User: The target is a GIY-YIG nuclease family protein from Neobacillus. How does the starting binder sit on it?

Target: MSNSFGNIDNIPSRDLPKKPGVYLLHDKKTGWIYVGGTKNIRSRISVHRSLLHRKKHTNNQLQKAYDKGELFVYVLVVLPSTETKTRIEEIEGYFIKAIPTLFAIDSINLRCND

Starting design: MSRFEEYAERLAREPSPEERRRILSEGLESFSRYYLRRSEEAASSEDPDEAMRRFLRDLRDLLERVRRRR

Predicted structure:
Amino acid sequence: MSNSFGNIDNIPSRDLPKKPGVYLLHDKKTGWIYVGGTKNIRSRISVHRSLLHRKKHTNNQLQKAYDKGELFVYVLVVLPSTETKTRIEEIEGYFIKAIPTLFAIDSINLRCND
Amino acid sequence: MSRFEEYAERLAREPSPEERRRILSEGLESFSRYYLRRSEEAASSEDPDEAMRRFLRDLRDLLERVRRRR
Repeated sequence: MSNSFGNIDNIPSRDLPKKPGVYLLHDKKTGWIYVGGTKNIRSRISVHRSLLHRKKHTNNQLQKAYDKGELFVYVLVVLPSTETKTRIEEIEGYFIKAIPTLFAIDSINLRCND
Repeated sequence: MSRFEEYAERLAREPSPEERRRILSEGLESFSRYYLRRSEEAASSEDPDEAMRRFLRDLRDLLERVRRRR
């Protein structure tokens, strides 16, 4: 649970928590950011990686970042297993709204853009 | 002033797009490490429910402060 970032291809799945939370995918070449929330971070990152590896991801910007080898994973918050989907989405929304202002990013992909 | 607001100031005064992306990556790494550690500490405390509520309130307050900066 101490691994909060890394290239998506290089993070061992066992290092990602099997807990609800909010994560961030970052294209280091362009500065682009994708924020997502999930009931299971390990499973969600595994699905992203599988779709990206097979070139089946519906998010074009994620697929482009992955194909260039510059897509990095950060785990922002780990939540108790009892946390509701509604609360996870609320927390995700705070990050989606705050990160562009805090880090002066011109664009960020919203959590529902799959 | 939080460390993350200091990253925002560094970014605001950096004209190079390439250097801005480097500073962003440093800030996101620091941001992630800090909040992940904070959330894990709350979950491991003597009263995890209360500690998690305090953590989430503090996070919300920080993010609202950032949002109010136009």

Reply: It is a 70-residue, three-helix minibinder. Its first helix rests against the target's Leu102 and Phe103. The second crosses the target's strands, placing its Leu28 and Phe31 among largely hydrophobic side chains. The third follows the target helix bearing Tyr94 and Phe95. Every structure and binding outcome here is computed, not measured.

User: What happens with L28E and L63Y?

Reply: The variant is predicted to bind far more weakly, with no reliable pose. The binder's Leu28 nestles among the target's Leu24, His26, Ile33, Tyr74 and Phe103, and its Leu63 against Tyr94, Phe95 and Ala98. Burying a charge at the first site or crowding the second could each be costly.

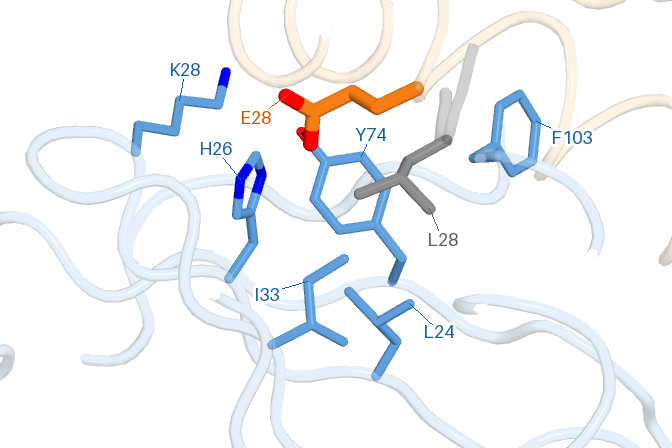
Close-up of L28E near the target's Leu24, Ile33 and Phe103, with the old side chain gray, the new one orange and target residues blue. Throughout, dashed lines are the polar contacts of just the one model drawn; the text goes by what most predictions agree on, which may be fewer bonds.

User: And A8L with R67N?

Reply: They come out behind in the prediction. Leucine only grazes the target's Leu102, which alanine lay against, and asparagine gives up arginine's contact with the target's Lys97. Removing that like-charge pairing may not make up for the lost contact.

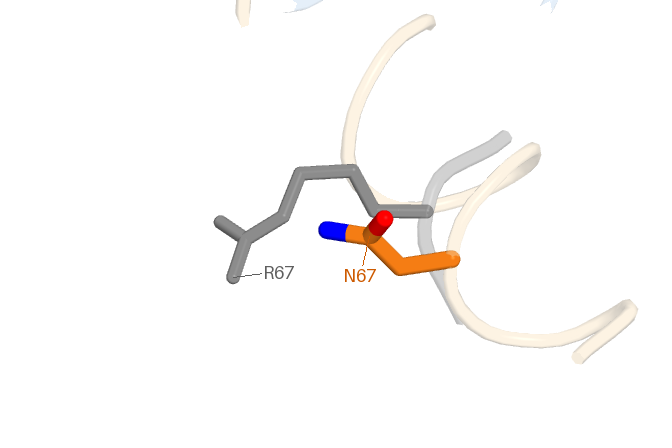
R67N, with the old binder laid onto the new pose and no target residue near enough to draw.

User: What about Y7T and S39Q?

Reply: Together they are predicted to weaken binding. Threonine still meets the target's Phe103, and glutamine keeps serine's hydrogen bond to the target's Val78 backbone. However, the binder's Leu36 loses its backbone hydrogen bond with the target's Leu76, perhaps because the longer glutamine shifts the helix.

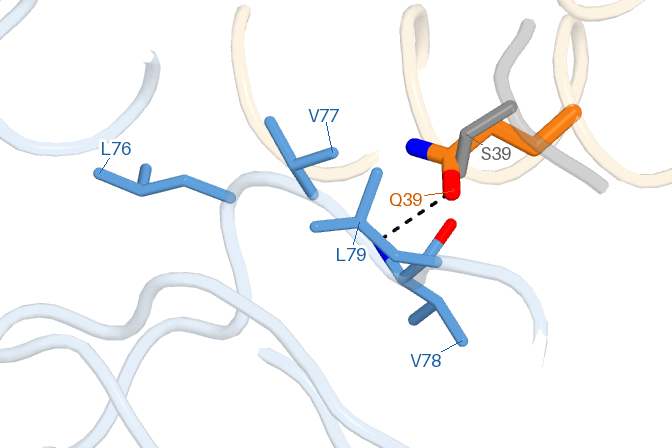
S39Q beside the target's Val77 and Val78.

User: How do S32E, R33Y, E40P and L63P fare?

Reply: They fall far behind in the prediction, and no placement is dependable. Previously, Ser32 touched the target's Tyr74, Arg33 its Phe5, Glu40 its Met1 and Leu63 its helix. Prolines disrupt helices, making them plausible but unproven causes.

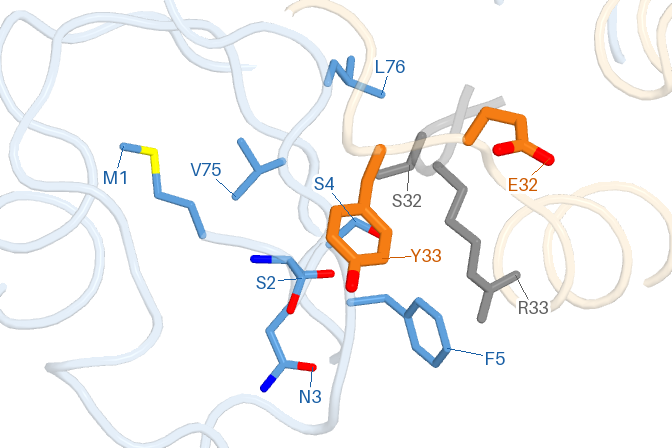
R33Y and S32E, laid onto the earlier pose, near the target's Phe5 and Val75.

User: And S39K with E40Y?

Reply: Predicted binding is greatly diminished, leaving the pose uncertain. The binder's Ser39 sits against the target's Val77 and the Val78 backbone, where lysine may not fit. Replacing Glu40, next to the target's Met1, could also matter.

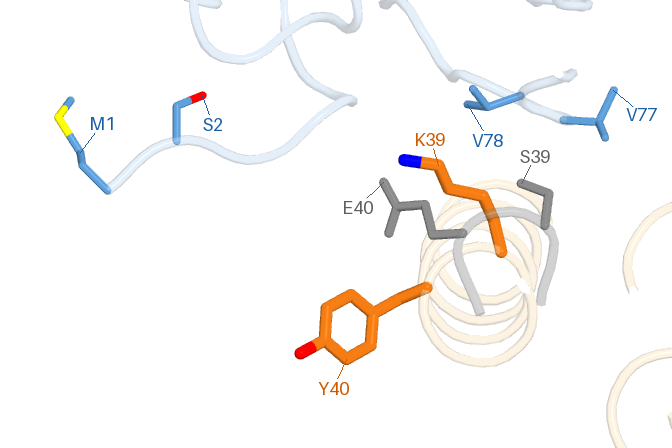
S39K and E40Y near the target's Met1, Val77 and Val78.

User: What do E5D and R67I do?

Reply: Predicted binding is about unchanged. Aspartate loses a marginal contact with the target's Leu102. Isoleucine meets the target's Lys97 and Ala98 without arginine's charge repulsion, yet the pair brings no net gain. The template, the best design so far, remains the starting one.

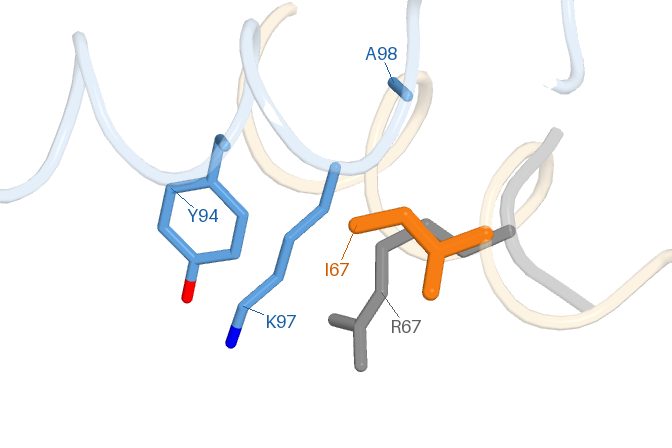
R67I beside the target's Lys97 and Ala98.

User: What about E29D and S32A?

Reply: This variant is predicted to bind more tightly and becomes the template. Position 29 moves from the target's Phe5 to Tyr74. Alanine stays against Tyr74, although serine's hydrogen bond to the target's Val75 backbone disappears. A small, nonpolar, helix-friendly residue may suit this spot, but either change could be responsible.

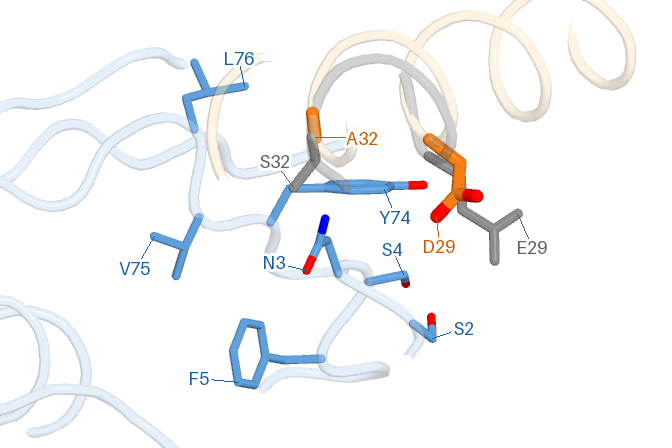
S32A and E29D near the target's Phe5, Tyr74 and Val75.

User: How about A32L, Y35M, S39F and L59R?

Reply: They are predicted to weaken binding severely, and no trustworthy complex emerges. The small Ala32 and Ser39 lie close to the target's strands, while the binder's Tyr35 and Leu59 both contact the target's Phe95. Added bulk or a charge on this hydrophobic surface could explain it.

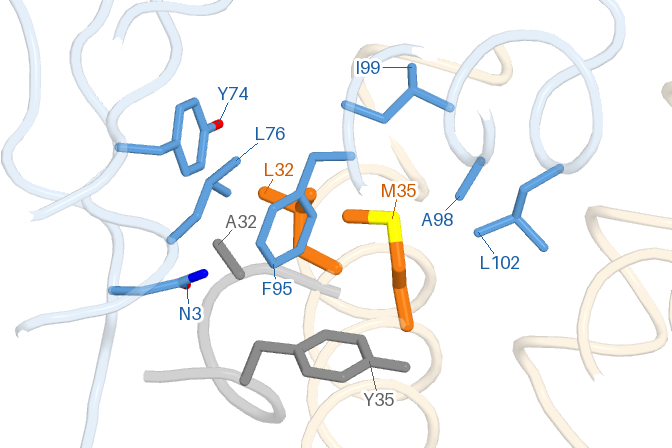
A32L and Y35M near the target's Tyr74, Leu76 and Phe95.

User: And R33L with Y35F?

Reply: The prediction puts them behind the template. Leucine still touches the target's Asn3, but position 33's backbone hydrogen bond to it is gone. Phenylalanine keeps tyrosine's contact with the target's Phe95. The binder's third helix also loses contacts with Leu79, Tyr94 and Lys97 on the target, suggesting a small shift.

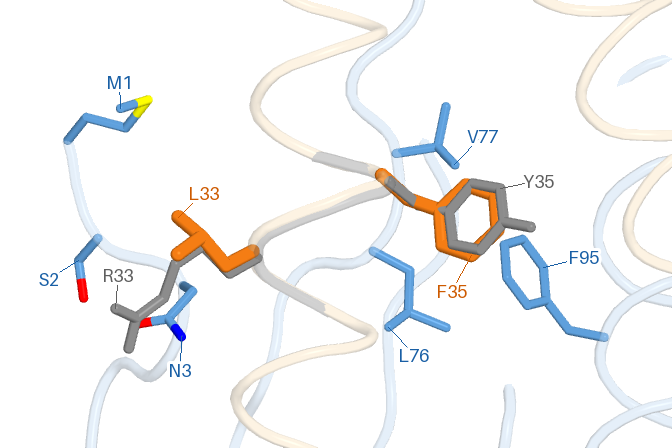
Y35F and R33L near the target's Asn3 and Phe95.

User: What comes of L11I, G27Q, L36K and V66A?

Reply: They are predicted to boost binding, and all are carried forward. Glutamine rests against the target's Phe103, which glycine hardly reached, while isoleucine draws away from it. Lysine keeps the backbone bond to the target's Leu76 and trades Asn3 for Phe5 and Val75, probably using its long hydrocarbon stem. Alanine adds the target's Ala98 to valine's contacts. No single change can take the credit.

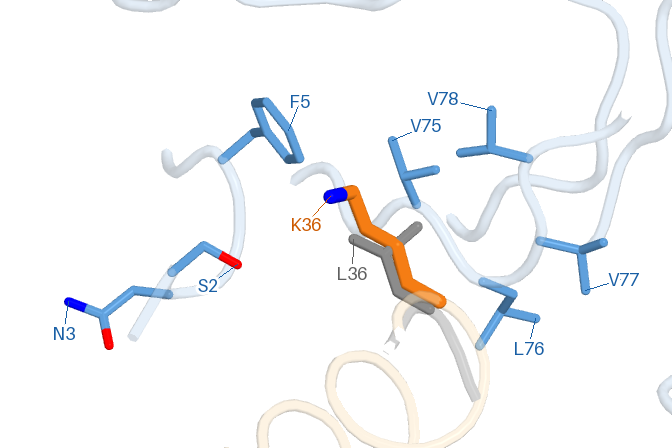
L36K beside the target's Phe5, Val75, Leu76 and Val78.

User: And R60M with R69L?

Reply: The pair comes out ahead in the prediction and joins the template. Arginine at 60 contacted the target's Tyr94; methionine also reaches Arg87 and Glu90, plausibly lying better along that helix as a flexible, uncharged chain. Position 69 stays off the target. Elsewhere, the binder gains contacts with the target's Ile108 and Leu110.

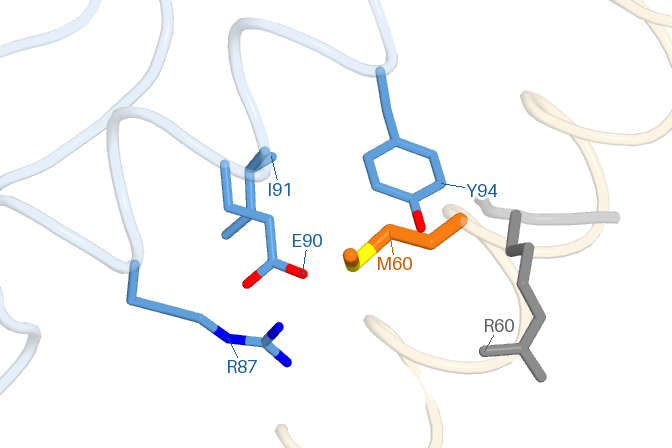
R60M beside the target's Arg87, Glu90 and Tyr94.

User: What about A8T and S30D?

Reply: Much weaker binding is predicted. Neither original residue consistently touches the target in this template, and aspartate doesn't either. Threonine meets the target's Ala104, while the binder's Phe4 and Tyr7 lose hold of Phe103. Both new residues favor helices less than alanine does, and the first helix may be displaced.

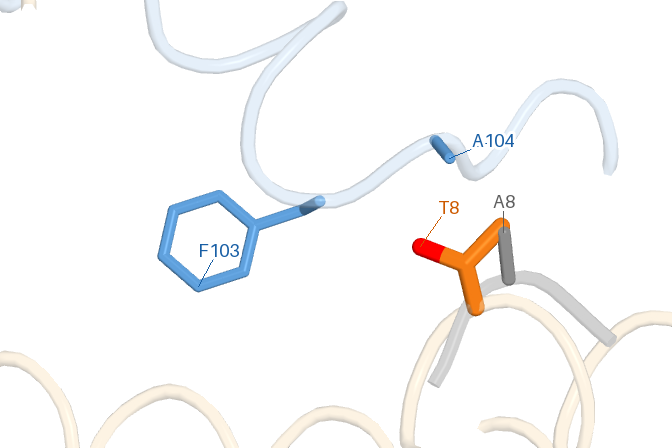
A8T near the target's Phe103 and Ala104.

User: How do R20Y, Q27N, F31L and R70E fare?

Reply: They come out far behind in the prediction, without a credible pose. In the template, Arg20 meets the target's Ile108, Gln27 its Phe103, and Arg70 just brushes its Thr101. The binder's Phe31 spans the target's Leu76, Phe95, Leu102 and Phe103, so shrinking it is one suspect.

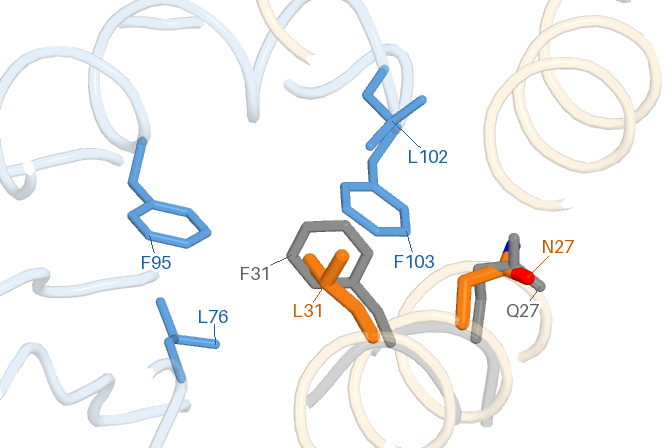
F31L and Q27N near the target's Leu76, Phe95, Leu102 and Phe103.

User: And L24A with F31L?

Reply: These are predicted to diminish binding sharply. The binder's Leu24 touches the target's His26, Gly31, Phe103, Ile108 and Leu110, whereas alanine merely skims Phe103. Leucine at 31 retains only Phe103. Shrinking both probably hollows out the hydrophobic center of the interface.

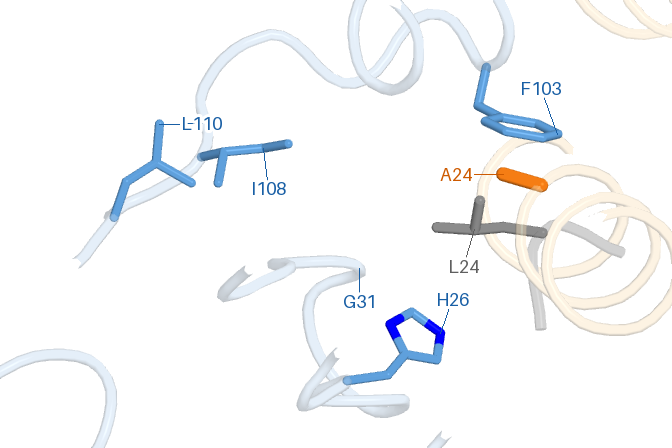
L24A near the target's His26, Phe103, Ile108 and Leu110.

User: What about Q27G with F31L?

Reply: This variant is predicted to bind more weakly. Glycine all but loses the target's Phe103. Leucine keeps the target's Phe95 and Phe103 and gains Ile99, but misses Leu76 and Leu102, apparently covering the patch less well than an aromatic ring.

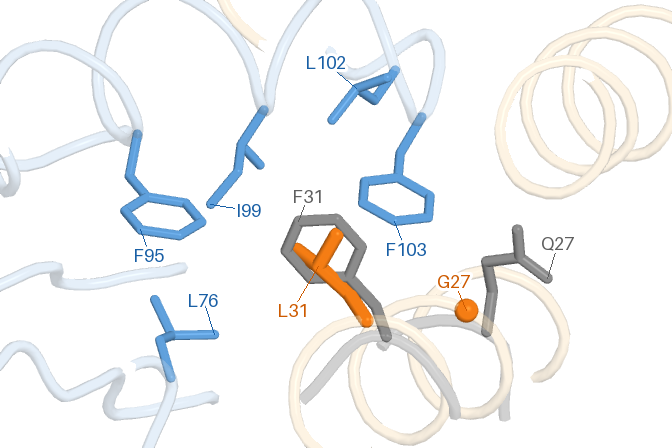
F31L and Q27G near the target's Phe95, Ile99 and Phe103.

User: And F31L with A42V?

Reply: They too are predicted to weaken binding. Leucine again misses the target's Leu76 and Leu102, and the binder's Tyr7 loses its hydrogen bond to the target's Phe103 backbone. Position 42 has no lasting target contact either way, so F31L is the likelier cause, though it never appears alone.

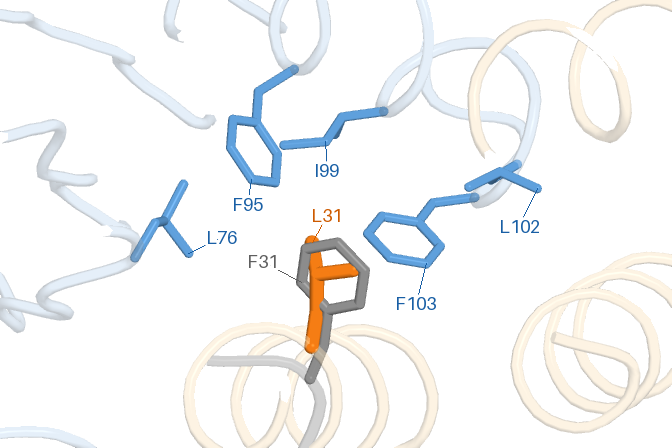
F31L amid the target's Leu76, Phe95, Ile99, Leu102 and Phe103.

User: What happens with L28M and S39E?

Reply: The variant trails far behind in the prediction, and its position is unresolved. Methionine is hydrophobic but may fit the pocket around the target's Ile33 and Tyr74 less well than leucine. Glutamate puts bulk and charge where serine hydrogen-bonds to the target's Val78 backbone. Either could be responsible.

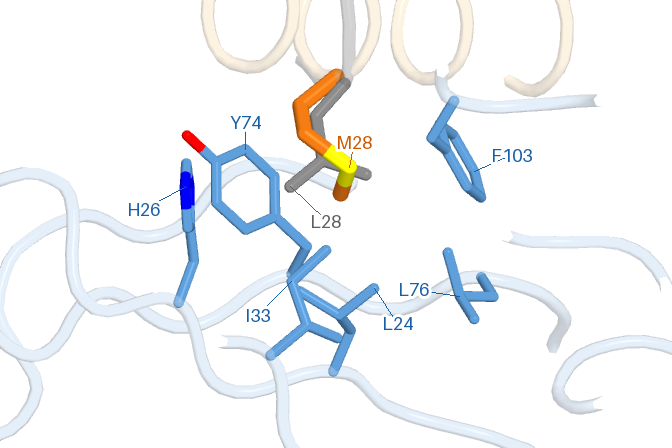
L28M among the target's Leu24, His26, Ile33, Tyr74 and Phe103.

User: Which design is best overall, and what does this target want?

Reply: The best combines L11I, G27Q, E29D, S32A, L36K, R60M, V66A and R69L. It is predicted to bind far more tightly than the start, with a confidently modelled interface.

Final design: MSRFEEYAERIAREPSPEERRRILSEQLDSFARYYKRRSEEAASSEDPDEAMRRFLRDLMDLLERARRLR

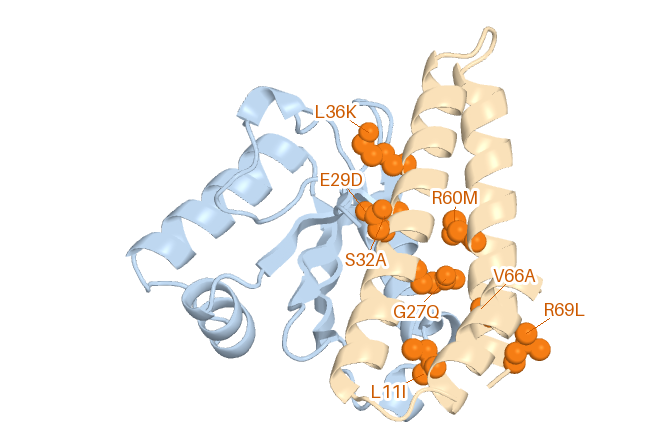
The whole final complex, with the target pale blue, the binder pale orange and side chains that differ from the start as orange spheres.

The predictions favor a hydrophobic center built from the binder's Leu24, Leu28 and aromatic Phe31, all meeting the target's Phe103, with its Phe4, Tyr7 and Gln27 alongside. Along the target's strands, they favor small residues at binder positions 32 and 39, and a preserved backbone bond from 36 to the target's Leu76. Against the target helix carrying Tyr94 and Phe95, they favor the binder's nonpolar Leu59, Met60 and Leu63.

Since changes always come in groups, individual preferences are inferences. The predictions argue against shrinking binder positions 24 or 31, enlarging 8, 32 or 39, putting charges at 28 or 59, and introducing prolines into the helices.